An exposed asparagine sits on a loop of acyl-coenzyme A thioesterase 13 from Scarabaeidae, beside strands that carry a patch of hydrophobic side chains. A 77-residue minibinder lays two helices across this site. All structures here are models, and computation, not experiment, decides whether a mutation counts as a gain, a loss or neither.

Target: MSVFDKVMRFIQKGHGFENIMNNVKLISAEKGRCVAEFKVAEEHRNYMNGLHGGYSATIVDKYTSAALHTIIDEDYQDVTVNLNMSYLKGARLGDDVLIEAKSLKVGKNLAFLEAYLKDKKTNDLLVYGSQILFLVPPNRQKT

Starting binder: SSLEEKIREALRNLHILQQMKAIIKRAERAMKYYKGGDDEYSKEAYEELKEFKKHAEDDYKENEKELEEQLKELEEQ

Backbone model:
Amino acid sequence: MSVFDKVMRFIQKGHGFENIMNNVKLISAEKGRCVAEFKVAEEHRNYMNGLHGGYSATIVDKYTSAALHTIIDEDYQDVTVNLNMSYLKGARLGDDVLIEAKSLKVGKNLAFLEAYLKDKKTNDLLVYGSQILFLVPPNRQKT
Amino acid sequence: SSLEEKIREALRNLHILQQMKAIIKRAERAMKYYKGGDDEYSKEAYEELKEFKKHAEDDYKENEKELEEQLKELEEQ
């Protein structure tokens, strides 16, 4: 199974709340890194007509976890310890946004990941995010 | 340059150590809070934080070792 197919399978497990990300298209995946894109739609906008900060946070959470799953086995559980967001520039309805997520360090117990949301046209950095995850292998999981 | 890249990697490793130290410290503060409670929730929370802290400290030691190796390599440049 390709790394791309592993990431696609991870993304497709999402349901309910995660359906808001159904418009995100995975472009590429490799060990420790994935790239995706989406077009800003009406349901992604905040009350100020910019890209909703909560949606951006959901994207960062999902795609940093996707990048992590190119490295760890599927039977690991991962628990968010810290999710940090920096909102640098807004995006408008119809803008194409490129998502790049990558691992910084994957230890035995802690993983450190980051993501960049960029305007596809201008390459302007819109959002930077980072996540720290606690890794629980199957032998330490509660049954 | 190759040297510049090695320095950047060491700085990234140092930053990660700082982040690990911060989350370990937060776990210690949370443990203090729950240590005073004698209900089942407080006891479970304390033990879970203790286990988390132990695992985070294991990663901290491994990352420290990696940084020491990186610094030794830079000294030999």

Each step mutates the incumbent, the best design so far. Residues numbered up to 77 below belong to the binder, and those with higher numbers to the target.

Step 1 is I23A+E66D. Ile23, on helix 1, rests against the target's Val81, Leu110 and Ile132, while Glu66, on helix 2, forms a salt bridge with Lys105. Predicted affinity is far lower, and no reliable pose emerges. Both side chains shorten, so a hydrophobic gap or an overstretched salt bridge could be responsible.

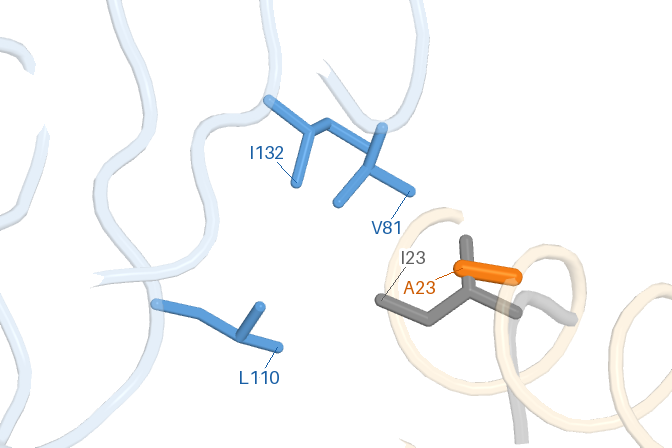
I23A beside Val81, Leu110 and Ile132, with the old side chain gray, the new one orange and target residues blue. Dashes in these pictures mark polar contacts in a single prediction; the discussion ignores those that don't recur across predictions.

Step 2 is M20G+E48W+H55E. Met20, on helix 1, touches Phe112. On helix 2, Glu48 pairs with Lys142, and His55 lies against Phe134 while hydrogen bonding to Asn109 and Arg140. The set is predicted to weaken binding greatly. Gly20 hardly reaches Phe112, Trp48 finds no lasting partner, and Asn63 loses its bond to Lys105. Glu55 gains a salt bridge with Arg140, apparently too little compensation.

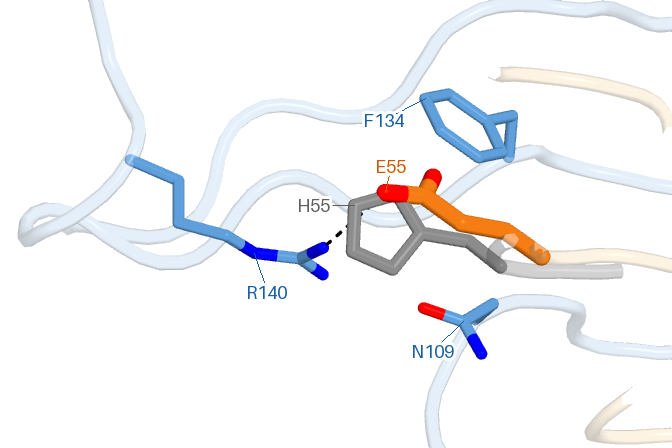
H55E with the target's Asn109, Phe134 and Arg140.

Step 3 tries I16Y+R26K+A56P. On helix 1, Ile16 sits against Lys105 and Phe112, and Arg26 grazes Val81 and Asn82. Ala56, on helix 2, just reaches Leu110. This is predicted to be very harmful, and the binder cannot be placed with confidence. Proline probably disrupts helix 2, though the bulky tyrosine may contribute.

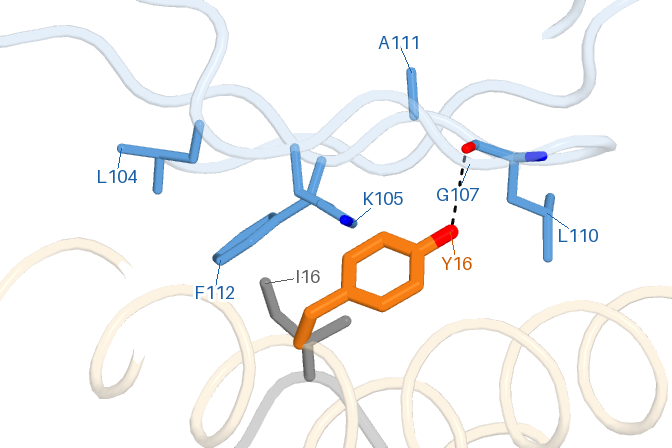
I16Y among target residues including Leu104, Lys105 and Phe112.

Step 4, R12D+I16K+Q19P, alters helix 1, where Arg12 brushes Leu104, Ile16 meets Lys105 and Phe112, and Gln19 also leans on Phe112. Predicted binding diminishes sharply, leaving no trustworthy complex. A proline within the helix and a positive charge facing Lys105 are both plausible causes.

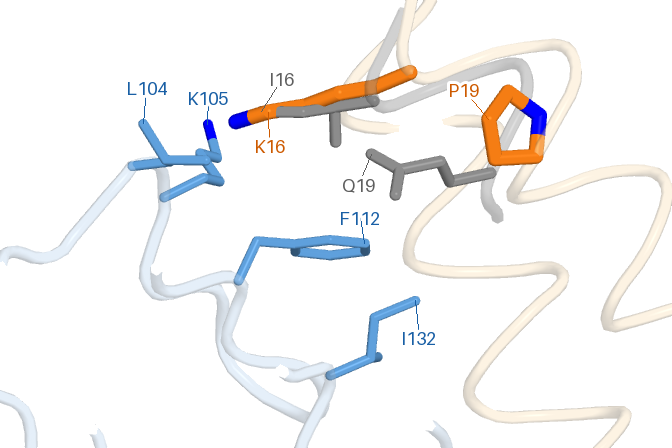
Q19P and I16K, laid onto the incumbent's pose, near the target's Leu104, Lys105, Phe112 and Ile132.

Step 5 is R12E+D59E+E66N. Arg12 lies at the edge of Leu104, and Glu66 pairs with Lys105. Asp59, on helix 2, hydrogen bonds to the Asn109 side chain and the backbone of Asn109 and Leu110. The variant has much lower predicted affinity and no dependable pose. Glutamate keeps the charge but may be too long for the loop, while Asn66 cannot form a salt bridge.

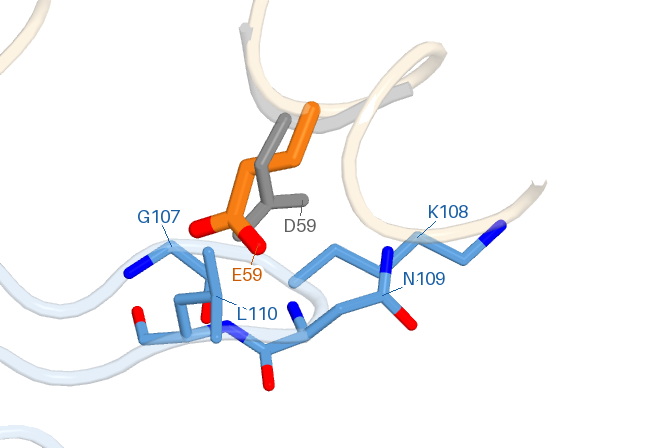
D59E, overlaid on the incumbent's pose, beside target residues Gly107 to Leu110.

Step 6, E48Q+D59G+N63F, replaces helix 2 residues that bond to Lys142, the Asn109 loop and Lys105, respectively. A large weakening of binding is predicted. The new contacts are uncertain, but glycine has no side chain to accept the loop's hydrogen bonds and may also loosen the helix.

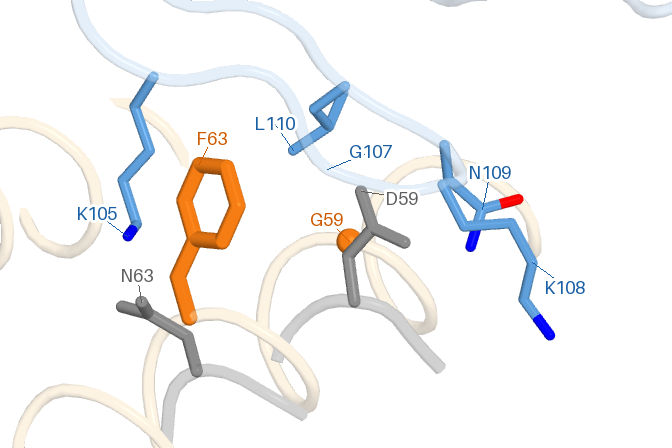
D59G and N63F with the target's Lys105 and Gly107 to Leu110.

Step 7 combines I16W+E51D+H55Y. Ile16 contacts Lys105 and Phe112, Glu51 on helix 2 skims Arg140, and His55 sits among Asn109, Phe134 and Arg140. The combination is predicted to be strongly harmful. Trp16 adds contact with Leu104, Asp59 gains a bond to the Lys108 backbone, and Asp51 loses touch with the target. Tyr55 keeps the packing and its backbone bond to Asn109, but not histidine's side-chain hydrogen bonds. These mixed changes do not clearly explain so large a drop.

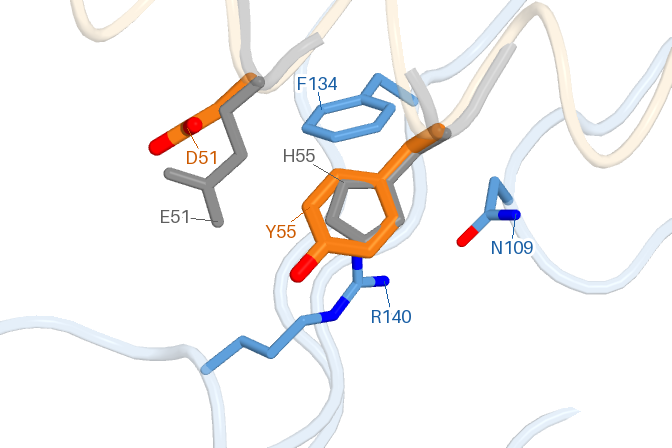
H55Y and E51D near the target's Asn109, Phe134 and Arg140.

Step 8 is E51Q+D59Y+E66Q. Glu51 lightly touches Arg140, Asp59 holds the Asn109 loop, and Glu66 pairs with Lys105. Predicted affinity falls steeply, with no credible pose. Tyrosine may crowd the loop, and removing these acids probably reduces attraction to a site rich in basic residues.

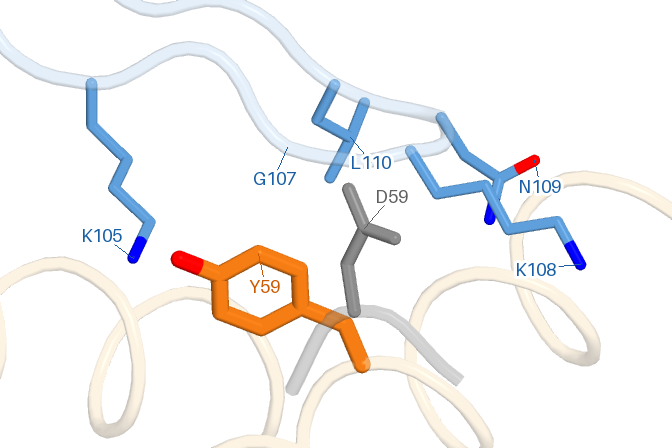
D59Y, superposed on the incumbent's pose, with the target's Lys105 and Gly107 to Leu110.

Step 9, I16V+E51D, shortens Ile16, which lies against Lys105 and Phe112, and Glu51, at the fringe of Arg140. The pair is predicted to be harmless but no real gain, so the incumbent stays. Val16 keeps both partners and Asp51 grazes Phe134. New packing of Arg12 on Leu104 and Met20 on Leu110 may offset the hydrogen bonds lost from His55 to Asn109 and from Asn63 to Lys105.

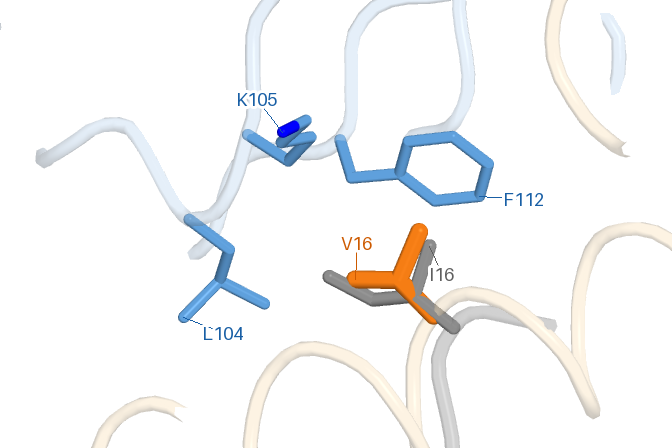
I16V beside the target's Leu104, Lys105 and Phe112.

Step 10 tries H55Q+D59H+E66Y. His55 and Asp59 both bond to Asn109, His55 also meets Phe134 and Arg140, and Glu66 bridges to Lys105. The mutations are predicted to diminish binding severely, and the model settles on no convincing arrangement. Disturbing the loop contacts and the salt bridge together probably leaves helix 2 poorly anchored.

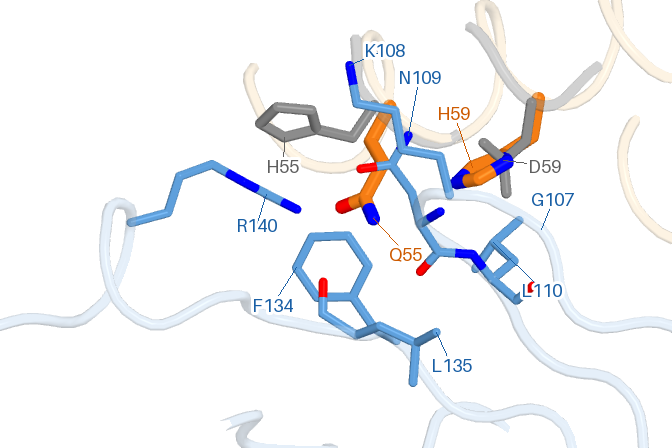
H55Q and D59H, laid onto the incumbent's pose, near target residues including Asn109, Leu110, Phe134 and Arg140.

Step 11 is I16F+R26S. Ile16 rests on Lys105 and Phe112, whereas Arg26 only skirts Val81 and Asn82. Predicted affinity is much lower, and the pose is unresolved. Since valine was tolerated at position 16, the larger ring is a reasonable suspect, but R26S cannot be excluded.

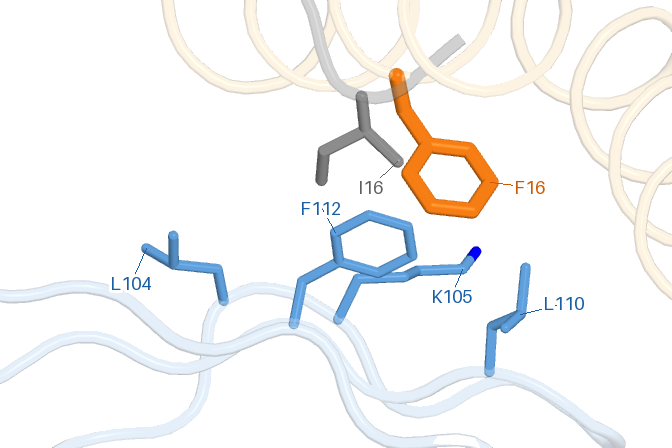
I16F, overlaid on the incumbent's pose, with the target's Leu104, Lys105, Leu110 and Phe112.

Step 12 makes M20S+R26K+A56V. Met20 lies on Phe112, Arg26 has slight contact with Val81 and Asn82, and Ala56 with Leu110. This is predicted to weaken binding. Val56 now presses on Leu110, but Ile23 loses that contact, Ser20 only brushes Leu110 and Phe112, and Lys26 has no steady partner. The Glu48 salt bridge also disappears. Poorer coverage of the hydrophobic patch is a likely reason.

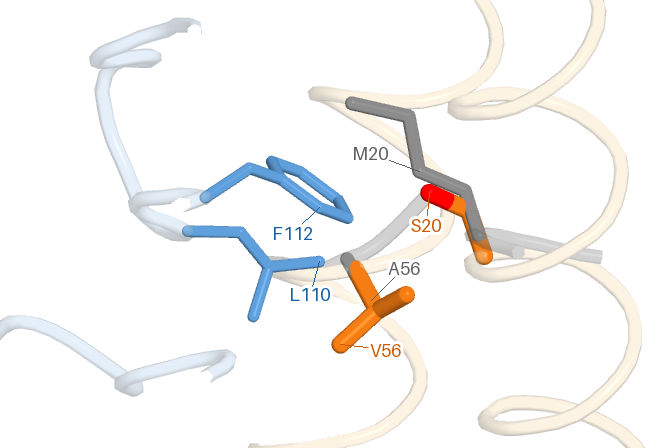
M20S and A56V beside the target's Leu110 and Phe112.

Step 13, Q19Y+D59L, changes Gln19, which leans on Phe112, and Asp59, which bonds to Asn109 and Leu110. The pair is predicted to be highly harmful, and no firm pose results. Leucine is close to aspartate in size but cannot accept hydrogen bonds through its side chain, so it may leave the loop's backbone unsatisfied. The part played by Tyr19 is unknown.

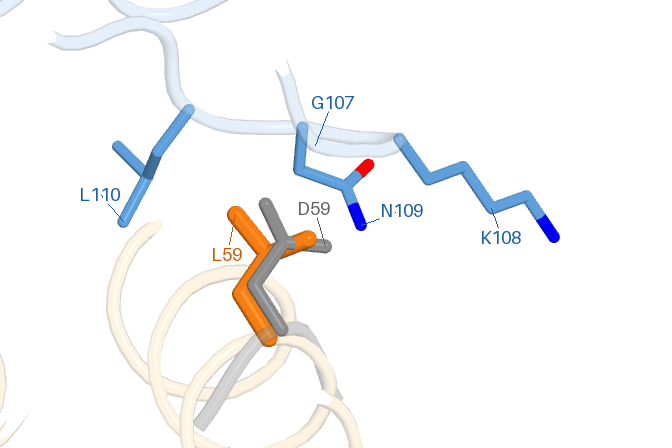
D59L, superposed on the incumbent's pose, beside target residues Gly107 to Leu110.

Step 14 is D58E+N63L, both on helix 2. Asp58 scarcely reaches Asn109, and Asn63 hydrogen bonds to Lys105. The pair is predicted to strengthen binding and becomes the incumbent. Glu58 hydrogen bonds to Asn109, while Leu63 only grazes Lys105. Met20 adds contact with Leu110, and Asp59 a bond to the Lys108 backbone. Glutamate's reach may help, as may the greater helix preference of both new residues, but their effects cannot be separated.

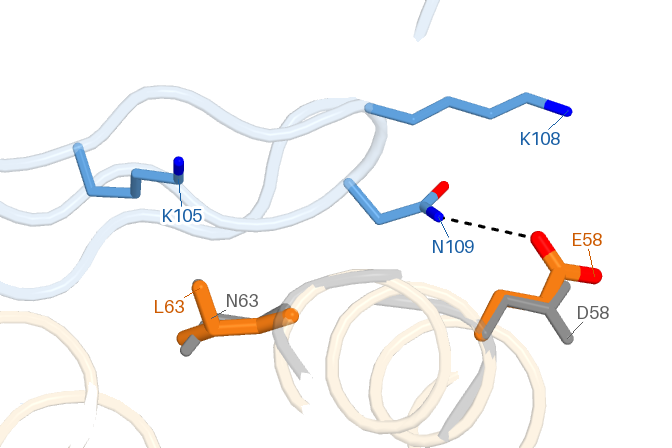
D58E and N63L with the target's Lys105, Lys108 and Asn109.

Step 15 applies I16W+H55Y to this incumbent. Here Ile16 touches Leu104, Lys105 and Phe112, and His55 lies against Asn109, Phe134 and Arg140, with a side-chain hydrogen bond to the arginine. Predicted affinity is lower, so the variant is dropped. Trp16 keeps the same neighbors, and Tyr55 keeps the packing without the Arg140 bond. Either that loss or tryptophan's bulk could be the cost.

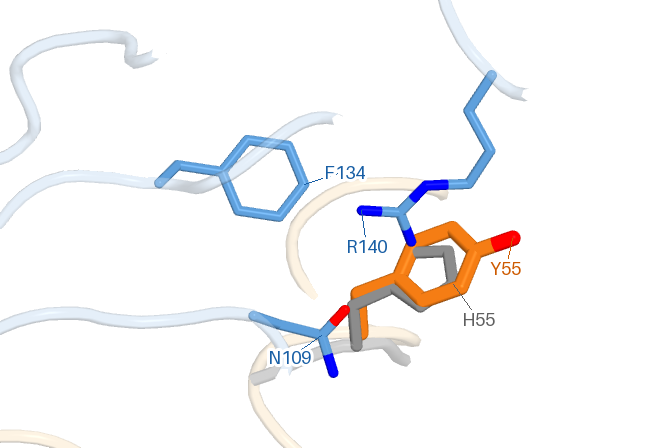
H55Y beside the target's Asn109, Phe134 and Arg140.

Step 16 is S1M+R12A+H55Y. Ser1, at the binder's tip, has no stable target contact, Arg12 brushes Leu104, and His55 again meets Asn109, Phe134 and Arg140. The set is predicted to boost binding and is carried forward. Neither Met1 nor Ala12 engages the target, Tyr55 sits as in step 15, and Glu58 loses its bond to Asn109. The contacts do not explain the gain, though alanine may stabilize helix 1. Tyrosine is evidently compatible with a better design, which points toward Trp16 as the liability in steps 7 and 15.

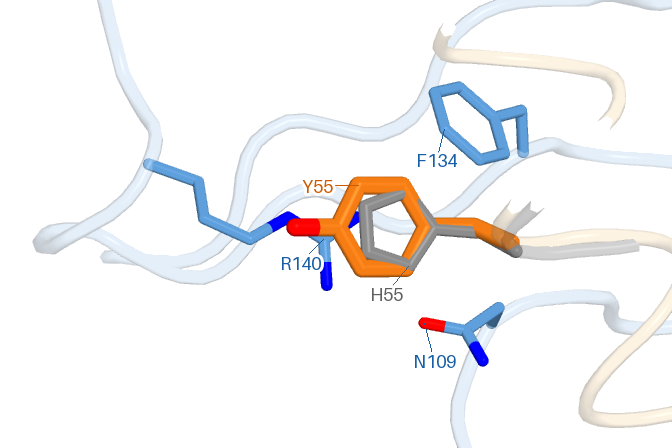
H55Y with Asn109, Phe134 and Arg140 of the target.

The best design is that of step 16, which carries S1M+R12A+H55Y+D58E+N63L. Its predicted affinity is far higher than that of the starting binder, and its interface is modelled with confidence.

Final binder: MSLEEKIREALANLHILQQMKAIIKRAERAMKYYKGGDDEYSKEAYEELKEFKKYAEEDYKELEKELEEQLKELEEQ

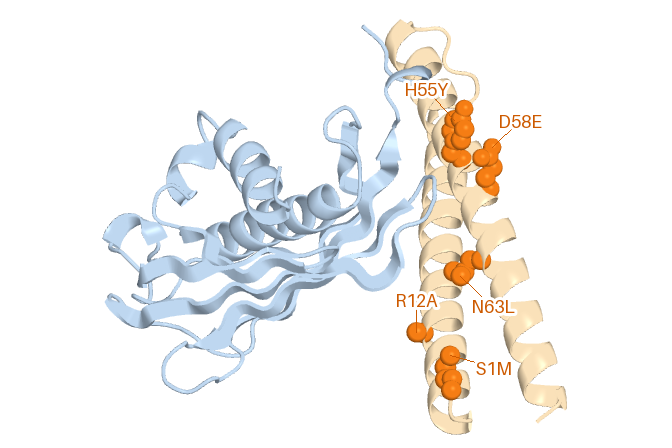
The whole final complex, with the target pale blue, the binder pale orange and side chains that differ from the start as orange spheres.

The predictions favor a binder that covers the target's hydrophobic strands and offers a short acid to the neighboring loop. Ile16, Gln19 and Met20 surround Phe112, while Ile23 and Phe52 together cover Val81, Leu110, Ile132 and Phe134. Position 16 appears to suit a branched aliphatic residue, isoleucine or valine, and positions 20 and 23 substantial hydrophobic ones. Asp59 bonds to the backbone from Lys108 to Leu110, and every variant replacing it fares far worse, although each carries other mutations too. Histidine or tyrosine at 55 supplies a ring against Asn109, Phe134 and Arg140, and Glu66 supplies the charge and reach for Lys105. Glu58 and Leu63 are favored as a pair.

With the caution that no mutation was tested alone, the predictions argue against aromatic residues or lysine at 16, small side chains at 20 and 23, proline within either helix, and replacing Asp59 or Glu66, even with the other acidic residue.